# Tuning a minibinder against a Bifidobacterium glycosyl transferase

The target is a group 1 glycosyl transferase from Bifidobacterium, possibly just one domain of it, and the binder is a three-helix protein of 63 residues.

Target sequence: MSDHTLLIGNVGRFEPQKNQIHLLNIFSEIHKRCADSCLILIGQGSLEESLHRRVAELGLDRQVIFTGSIYRVEDYYAAMDMFVFPSLFEGLPVAPLEAQCSGLPVVMSKSCTDAVNINVKKNLIIDIQDSDEHIANKIYDWYQCVPKDRKSSVESSQFSMAKQIQSFEKIMEEPLE

Starting binder: MDYDKAIERMREWLDRVLTPDEPEIENVFEQFVKAYEAGEEIPARAALRILIAMAEDLVKRRQ

Here is the predicted structure of the unmutated complex.
Amino acid sequence: MSDHTLLIGNVGRFEPQKNQIHLLNIFSEIHKRCADSCLILIGQGSLEESLHRRVAELGLDRQVIFTGSIYRVEDYYAAMDMFVFPSLFEGLPVAPLEAQCSGLPVVMSKSCTDAVNINVKKNLIIDIQDSDEHIANKIYDWYQCVPKDRKSSVESSQFSMAKQIQSFEKIMEEPLE
Amino acid sequence: MDYDKAIERMREWLDRVLTPDEPEIENVFEQFVKAYEAGEEIPARAALRILIAMAEDLVKRRQ
Repeated sequence: MSDHTLLIGNVGRFEPQKNQIHLLNIFSEIHKRCADSCLILIGQGSLEESLHRRVAELGLDRQVIFTGSIYRVEDYYAAMDMFVFPSLFEGLPVAPLEAQCSGLPVVMSKSCTDAVNINVKKNLIIDIQDSDEHIANKIYDWYQCVPKDRKSSVESSQFSMAKQIQSFEKIMEEPLE
Repeated sequence: MDYDKAIERMREWLDRVLTPDEPEIENVFEQFVKAYEAGEEIPARAALRILIAMAEDLVKRRQ
């Protein structure tokens, strides 16, 4: 098994507009091609029970991480490999802008305005009307070619669990005020 | 490595440094422990990757 897990993220309220149910279907298809992958869903909202139910239906209980509400989203962008934002419609959404500013490869639906697509070299635009399999294949194939020039704590996540814990223990040695 | 002892040291550190208004790190830590105790290495490593990033940010903010 590879020591690196493909970590896909989404940030937003759990509402139909943000389309997280559809994201679960897309992730399920990606996971078929990349067994060492996980999805982080950051937020809460009216769909929470439906999302957990869908995760169970897809057999993905161990691959989907629910974090709850987040005040310091930058911690999570640093840990991700890509950010997927398949909203049905948006004016000027903040989360994909924040993800791009962190240097993340970002997948956005066509319904987002051109104003949010500021890093065109690292972004993919998808049509959420396409089949889940087609979207997933497009994302996976694109990710193989996207520039991966971020430097972050993610390098430590390429290690075994033992090395990851050792990395955490080094952080514990840092002085705090 | 004795994982149980390491996890206990991590928990003790988090208990010392976290304030009540920082539940996100505690939530992810508990997801890591749950995955580890279930023998589920993939989600445990994913949670650890998140925890490392969160801990690095915490330290930077408090230095």

The site spans the target's helix around M161 and F168, another around D75 and Y76, and nearby strands and loops. The binder's third helix makes most of the contacts. Every structure and effect described here comes from computer prediction, not measurement.

Each mutant is built on the running best and compared with it. Residues belong to the binder unless marked as the target's.

## L18→A/A53→I

Loop residue L18 has no steady contact, and A53 in helix 3 only grazes target D75 and A79. Does this pair weaken or strengthen the predicted grip?

It strengthens it, and becomes the running best. I53 packs against target D75 and Y76, while A18 stays clear. The larger side chain plausibly fills spare room, though neither substitution is tested alone.

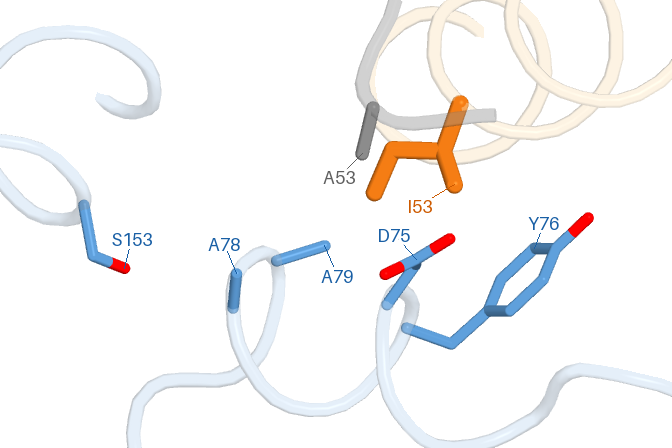
A53→I beside target D75, Y76 and A79, with the old side chain gray, the new one orange and the target's residues blue. These views use one predicted model apiece and draw its polar contacts as dashes; the text follows the consensus of the predictions, so the two can differ.

## A6→S/E24→D/I52→V/A55→F

A6 in helix 1 brushes target I165 and E169, and E24 in helix 2 lies along target T67 to I70. In helix 3, I52 meets target Q164, and A55 meets target F168 and I171. Is this mutant a stronger or weaker binder?

Far weaker, by prediction, with no reliable docking. Phenylalanine may be too bulky for position 55, but any of the four could contribute.

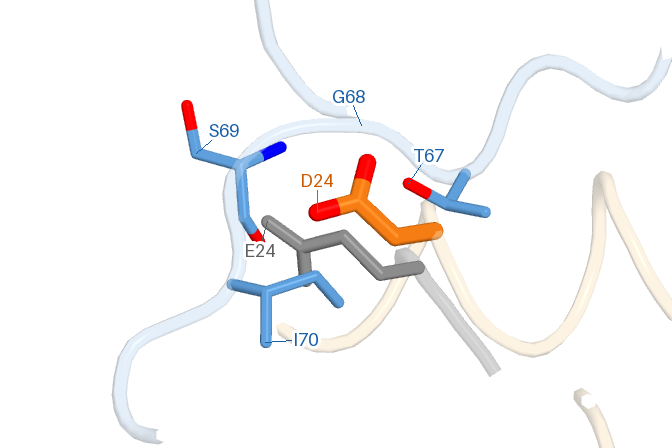
E24→D beside target T67 to I70.

## I52→N/M54→F

I52 rests on target Q164, and M54, also in helix 3, on target T67 and Y76. What is the verdict?

Detrimental to predicted binding. Yet N52 hydrogen-bonds to target S167 and the backbone of target Q164 and F168, and F54 packs on target I70 and Y76. These contacts don't explain the loss.

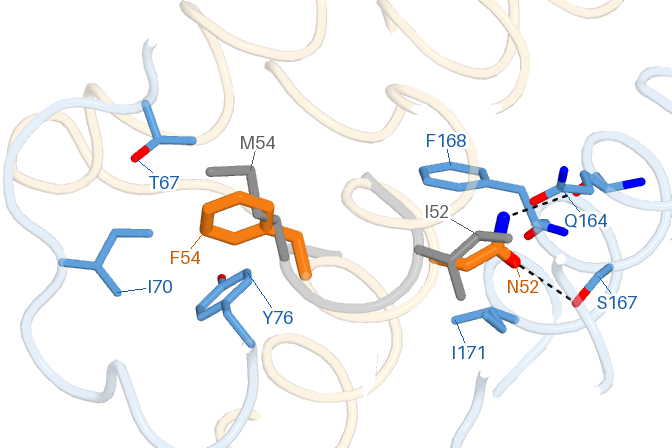
I52→N/M54→F among target I70, Y76, Q164, S167 and F168.

## E24→N/I42→S/A47→M/M54→F

E24 follows target T67 to I70. In helix 3, I42 touches target T5 and D36, A47 skims target I65, and M54 meets target T67 and Y76. True or false: this set boosts predicted affinity.

False; it goes down. N24 and S42 form hydrogen bonds and M47 packs on target I65, but F54 loses target Y76. Both F54 mutants fall behind, suggesting that flexible methionine fits better.

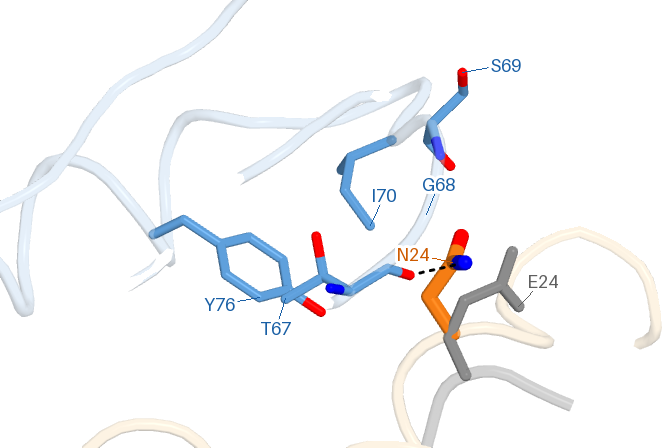
E24→N beside target T67 to I70.

## M1→E/A6→I/E24→P/A47→K

The terminal M1 lies on target A162, I165 and Q166, and E24 on target T67 to I70. A6 and A47 barely reach the target. Does the modelled grip tighten or loosen?

Neither; it is essentially unchanged, and the running best stays. I6 packs on target I165 and E169, and K47 on target R62 and I65, while E1 lets go and P24 keeps only target T67 and G68. Gains and losses may cancel.

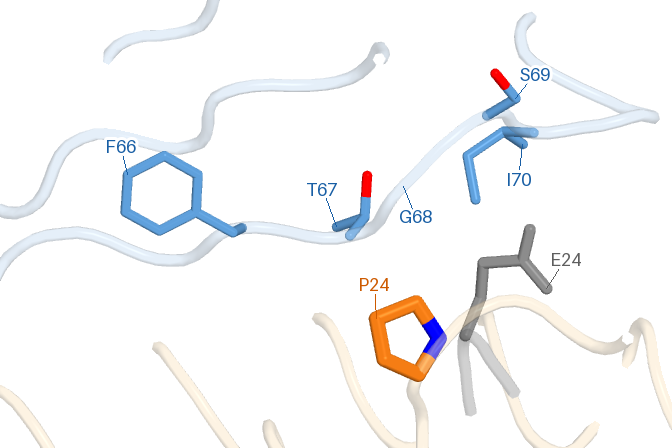
E24→P beside target F66 to I70.

## I52→N/V59→P

I52 contacts target Q164, while V59, late in helix 3, nestles against target I171, E174 and L176. Stronger or weaker than the running best?

Much weaker in the model. N52 again bonds to the target's backbone, but P59 keeps only target L176. Proline lacks the backbone hydrogen a helix needs, so it probably distorts this end.

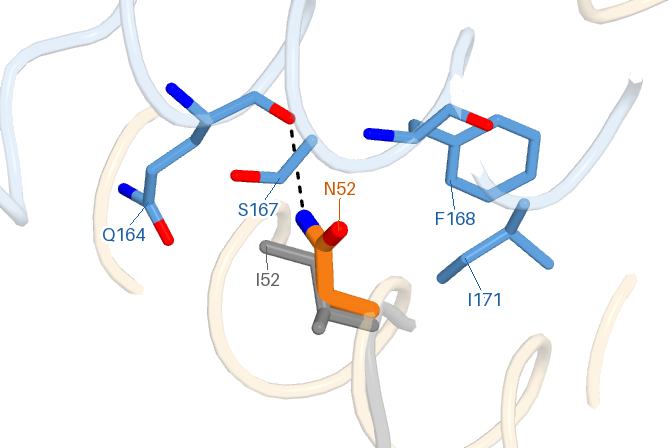
I52→N beside target Q164, S167, F168 and I171.

## R45→L/V59→I

R45, early in helix 3, hydrogen-bonds to target D3, T5 and Q164 and packs on target S160 and M161. V59 touches target I171, E174 and L176. How does this pair fare?

Predicted binding suffers, and the binder shifts. I59 keeps valine's partners, while L45 packs on target C101, S160 and M161 but cannot bond to target D3 or T5. Losing that polar anchor is the likelier cause.

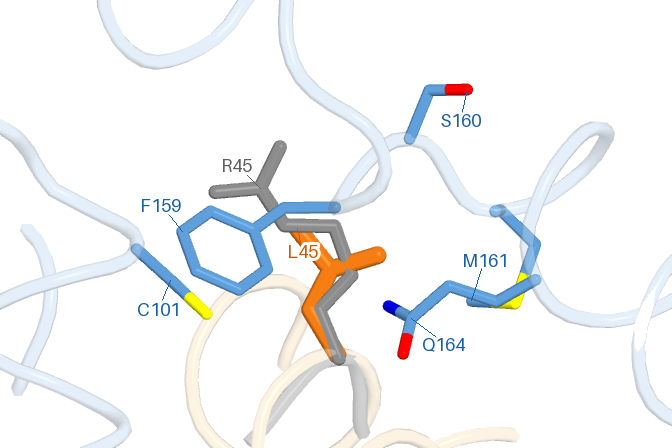
R45→L near target C101, M161 and Q164, with the old binder laid onto the new pose.

## Y36→F/E41→K/A55→E/D57→N

Y36 in helix 2 packs on target M161, which E41 in helix 3 just brushes. A55 faces target F168 and I171, and D57, further along, sits near the like-charged target D75. True or false: affinity should rise.

False; predicted affinity falls sharply, and no convincing complex forms. A charge at 55 seems ill suited to its greasy neighbours, though its share is uncertain.

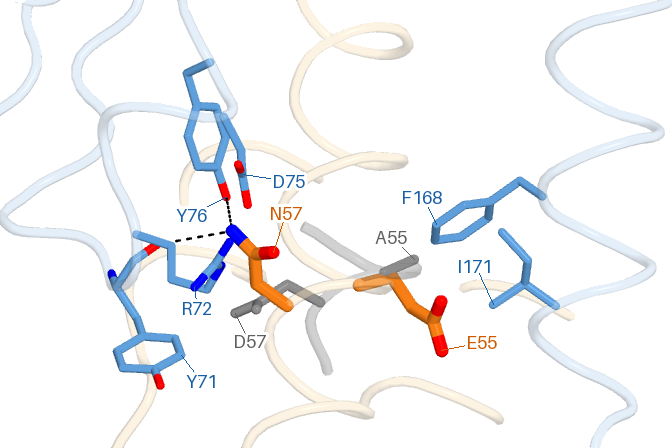
D57→N/A55→E near target D75, F168 and I171.

## A6→R/A47→L/I50→L/I52→N

A6 grazes target I165 and E169, and A47 target I65. In the middle of helix 3, I50 packs on target I40 and Y76, and I52 on target Q164. Do these substitutions weaken or strengthen the grip?

They are predicted to strengthen it, and all four carry forward into a new running best. R6 forms a salt bridge with target E169, L47 packs on target I65, and L50 on target Y76 and A79. N52 bonds to target S167 and the nearby backbone. Added charge pairing and packing probably help, but N52 also appears in two weaker mutants, so its own value is unsettled.

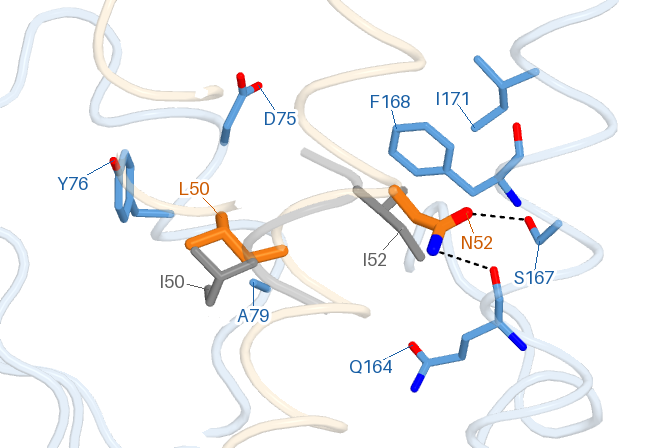
I52→N/I50→L near target Y76, A79, Q164, S167 and F168.

## P43→F/D57→Q

P43, near the start of helix 3, touches target C38 and R62, and D57 lies against target D75. Does this make a stronger or a weaker binder?

A far weaker one, as computed. F43 spreads over target R62 to I65 and Q57 hydrogen-bonds to target R72, D75 and Y76, but R45 loses its links to target T5 and D36. The new contacts may come at that anchor's expense.

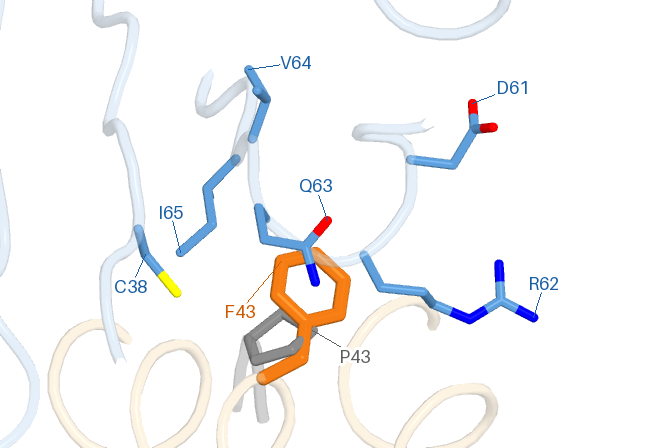
P43→F beside target C38 and R62 to I65.

## E24→D/R45→F/L47→E/L50→I

E24 now bonds to the backbone of target Y71 and R72, and R45 to target D3, T5 and D36. L47 covers target I65, and L50 target Y76 and A79. Helpful or harmful?

Very harmful in the prediction, which finds no dependable pose. F45 cannot make arginine's polar links and E47 brings charge to a hydrophobic contact, so both are suspects.

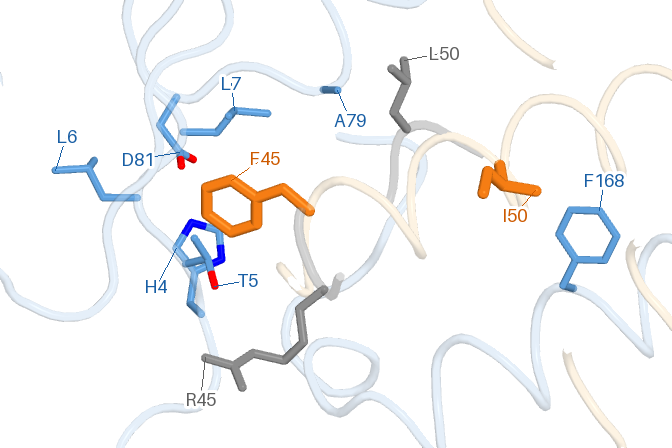
R45→F/L50→I near target T5, A79 and D81, with the mutant laid onto the earlier design's pose.

## V59→P/Q63→R

V59 packs on target I171, E174 and L176, and the terminal Q63 hydrogen-bonds to target E174 and P175. True or false: these changes improve modelled affinity.

False; it drops steeply. P59 again holds only target L176, and R63 finds no steady partner. A second large loss with P59 supports the idea that this helix must stay intact.

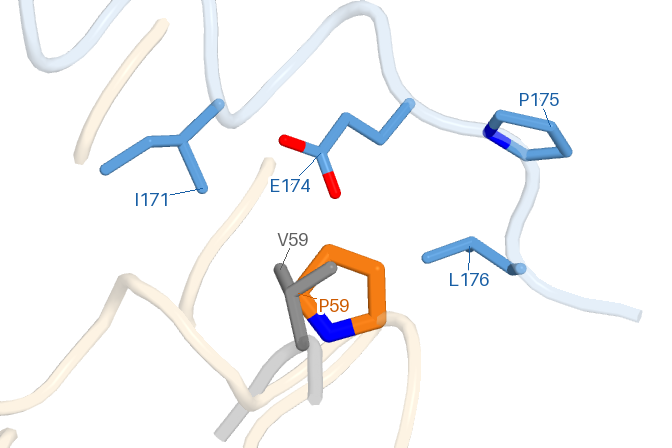
V59→P beside target I171, E174 and L176.

## L48→H/R49→K/A55→E/R61→E

Along helix 3, L48 packs on target M161, Q164 and I165, and R49 bonds to target T5, A79, D81 and Q164. A55 meets target F168 and I171, and R61 sits by the like-charged target R72. Is the grip tighter or looser?

Looser, the model says, and the binder moves. E61 gains a salt bridge with target R72 and K49 keeps the one with target D81, but H48 and E55 lose contact. The lost hydrophobic packing probably outweighs the better charge match.

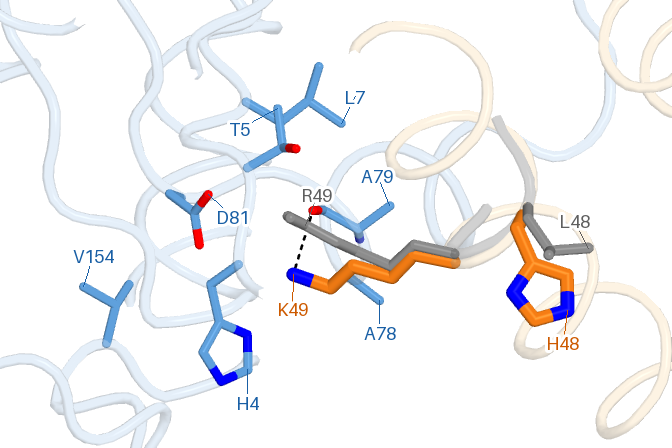
R49→K/L48→H near target T5, A79 and D81.

## P43→R/Q63→R

P43 rests on target C38 and R62, and Q63 bonds to target E174 and P175. Which way does predicted binding move?

It weakens, although R43 bonds to the backbone of target D61 and V64, and R63 pairs with target E174. R45 loses its backbone bond to target Q164. As with F43, a large residue here may unsettle the start of helix 3.

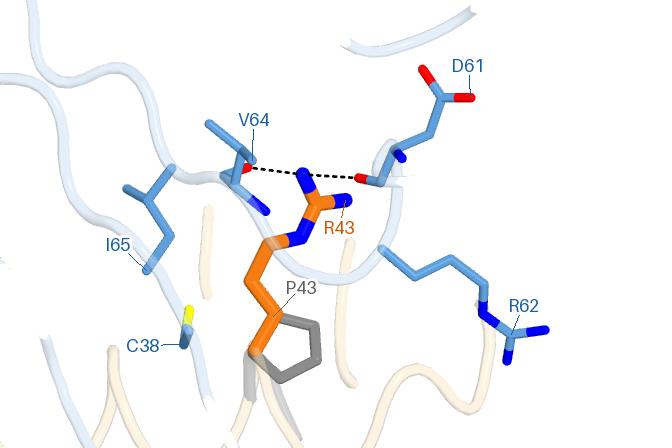
P43→R beside target C38, D61, R62 and V64.

## E40→R/Q63→F

E40, in the loop before helix 3, forms a salt bridge with target R62, and Q63 bonds to target E174 and P175. What is the verdict here?

Strongly detrimental to computed binding. R40 puts positive charge beside target R62, and F63 trades hydrogen bonds for packing on target P175 and E177. Either could be costly.

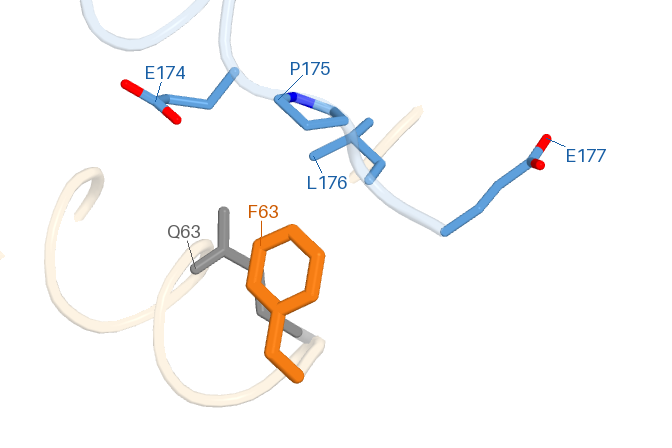
Q63→F beside target E174 to E177.

## E41→Y/L50→D/A55→K/E56→Q

E41 skims target M161, and E56 in the same helix skims target S153 and I171. L50 packs on target Y76 and A79, and A55 on target F168 and I171. True or false: this mutant should bind more tightly.

False; predicted affinity plunges, with no credible docking. D50 and K55 would both bury charge against largely nonpolar surface, a likely cause.

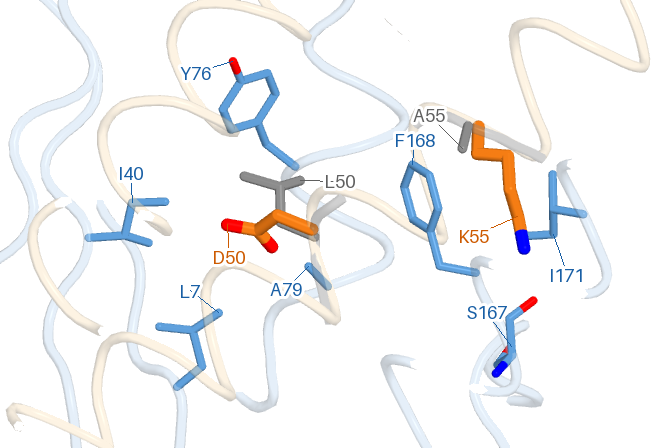
L50→D/A55→K near target Y76, A79, F168 and I171, with the mutant laid onto the earlier design's pose.

## A46→Q/I53→K

A46 in helix 3 sits against target C38, and I53 against target D75, A78, A79 and V154. Does this pair weaken or strengthen the hold?

It greatly weakens the predicted hold, leaving no trustworthy pose. Glutamine may crowd a tight spot, and lysine may suit the mostly nonpolar pocket poorly despite target D75.

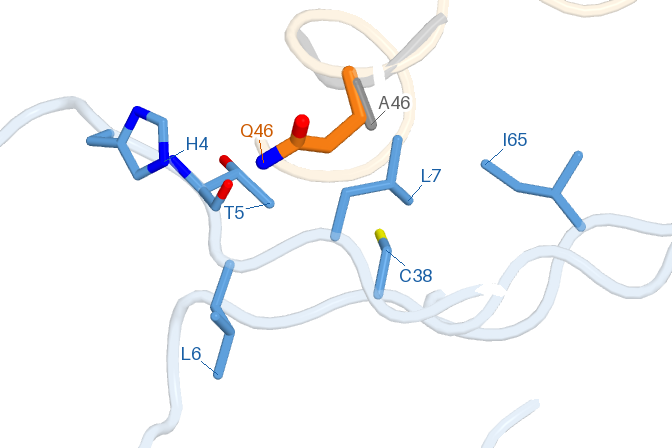
A46→Q near target T5, L7 and C38, with the mutant laid onto the earlier design's pose.

## E56→A/D57→L

E56 hardly reaches target S153 and I171, and D57 remains near the negative target D75. Is the result a stronger or weaker binder?

Far weaker, by prediction. The binder shifts, neither new residue makes steady contact, and E24 loses target I70 and Y71. The old contacts give little clue why.

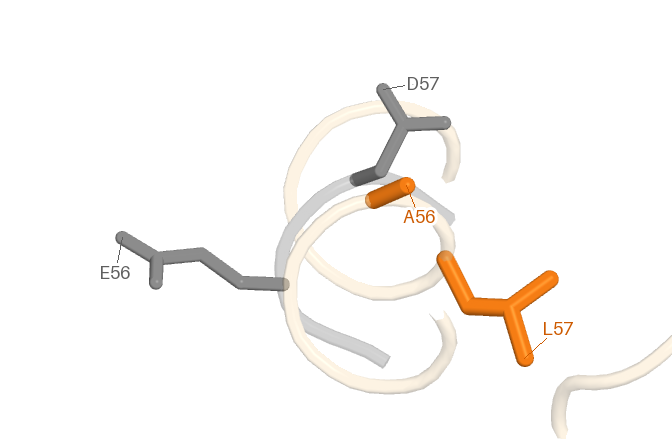
Close-up of D57→L/E56→A, with the old binder laid onto the new pose.

## D57→K/R61→S

D57 and R61 each face a like charge, target D75 and R72 respectively. Beneficial or detrimental?

Detrimental in the model, even though K57 forms a salt bridge with target D75. S61 makes no steady contact, and I53 loses target V154. Removing both apparent repulsions isn't enough, and the contacts don't clearly say why.

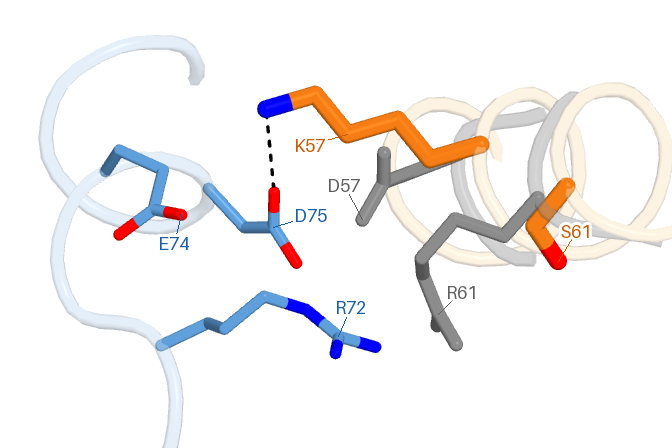
D57→K/R61→S near target R72, E74 and D75.

## What this target wants

The overall best carries A6→R/L18→A/A47→L/I50→L/I52→N/A53→I. It is predicted to bind far better than the start, with a confidently modelled interface.

Final binder: MDYDKRIERMREWLDRVATPDEPEIENVFEQFVKAYEAGEEIPARALLRLLNIMAEDLVKRRQ

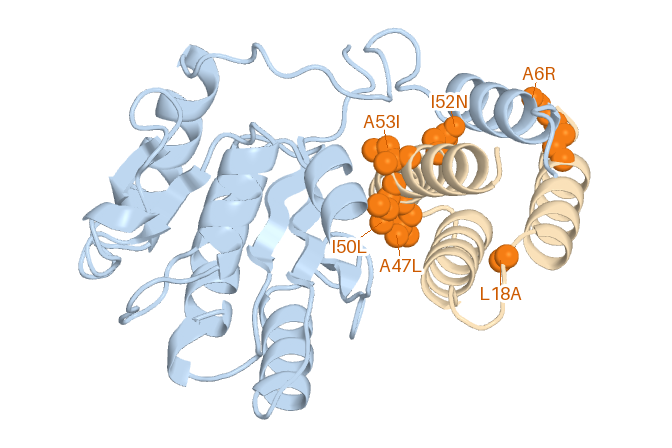
The final complex, with the target pale blue, the binder pale orange and the changed side chains as orange spheres.

The predictions favor an unbroken third helix with a hydrophobic face: L47 on target I65, L48 on target M161 and I165, L50, I53 and M54 around target D75 to A79, and V59 by target L176. Small alanines seem to suit 46 and 55. From helix 1, M10, W13 and L14 cover target F168.

Polar residues complete the modelled interface. R6, E40, R45 and R49 pair with target E169, R62, D36 and D81 respectively, while N52 and Q63 supply hydrogen bonds.

Because the substitutions come in groups, the cautions are inferences. The predictions disfavor proline at 59, bulk at 43 or 55, phenylalanine at 54, charge on the hydrophobic face and a nonpolar residue at 45. Every mutant replacing D57 or R61 also falls behind, so an apparent charge clash is no sure route to better predicted binding.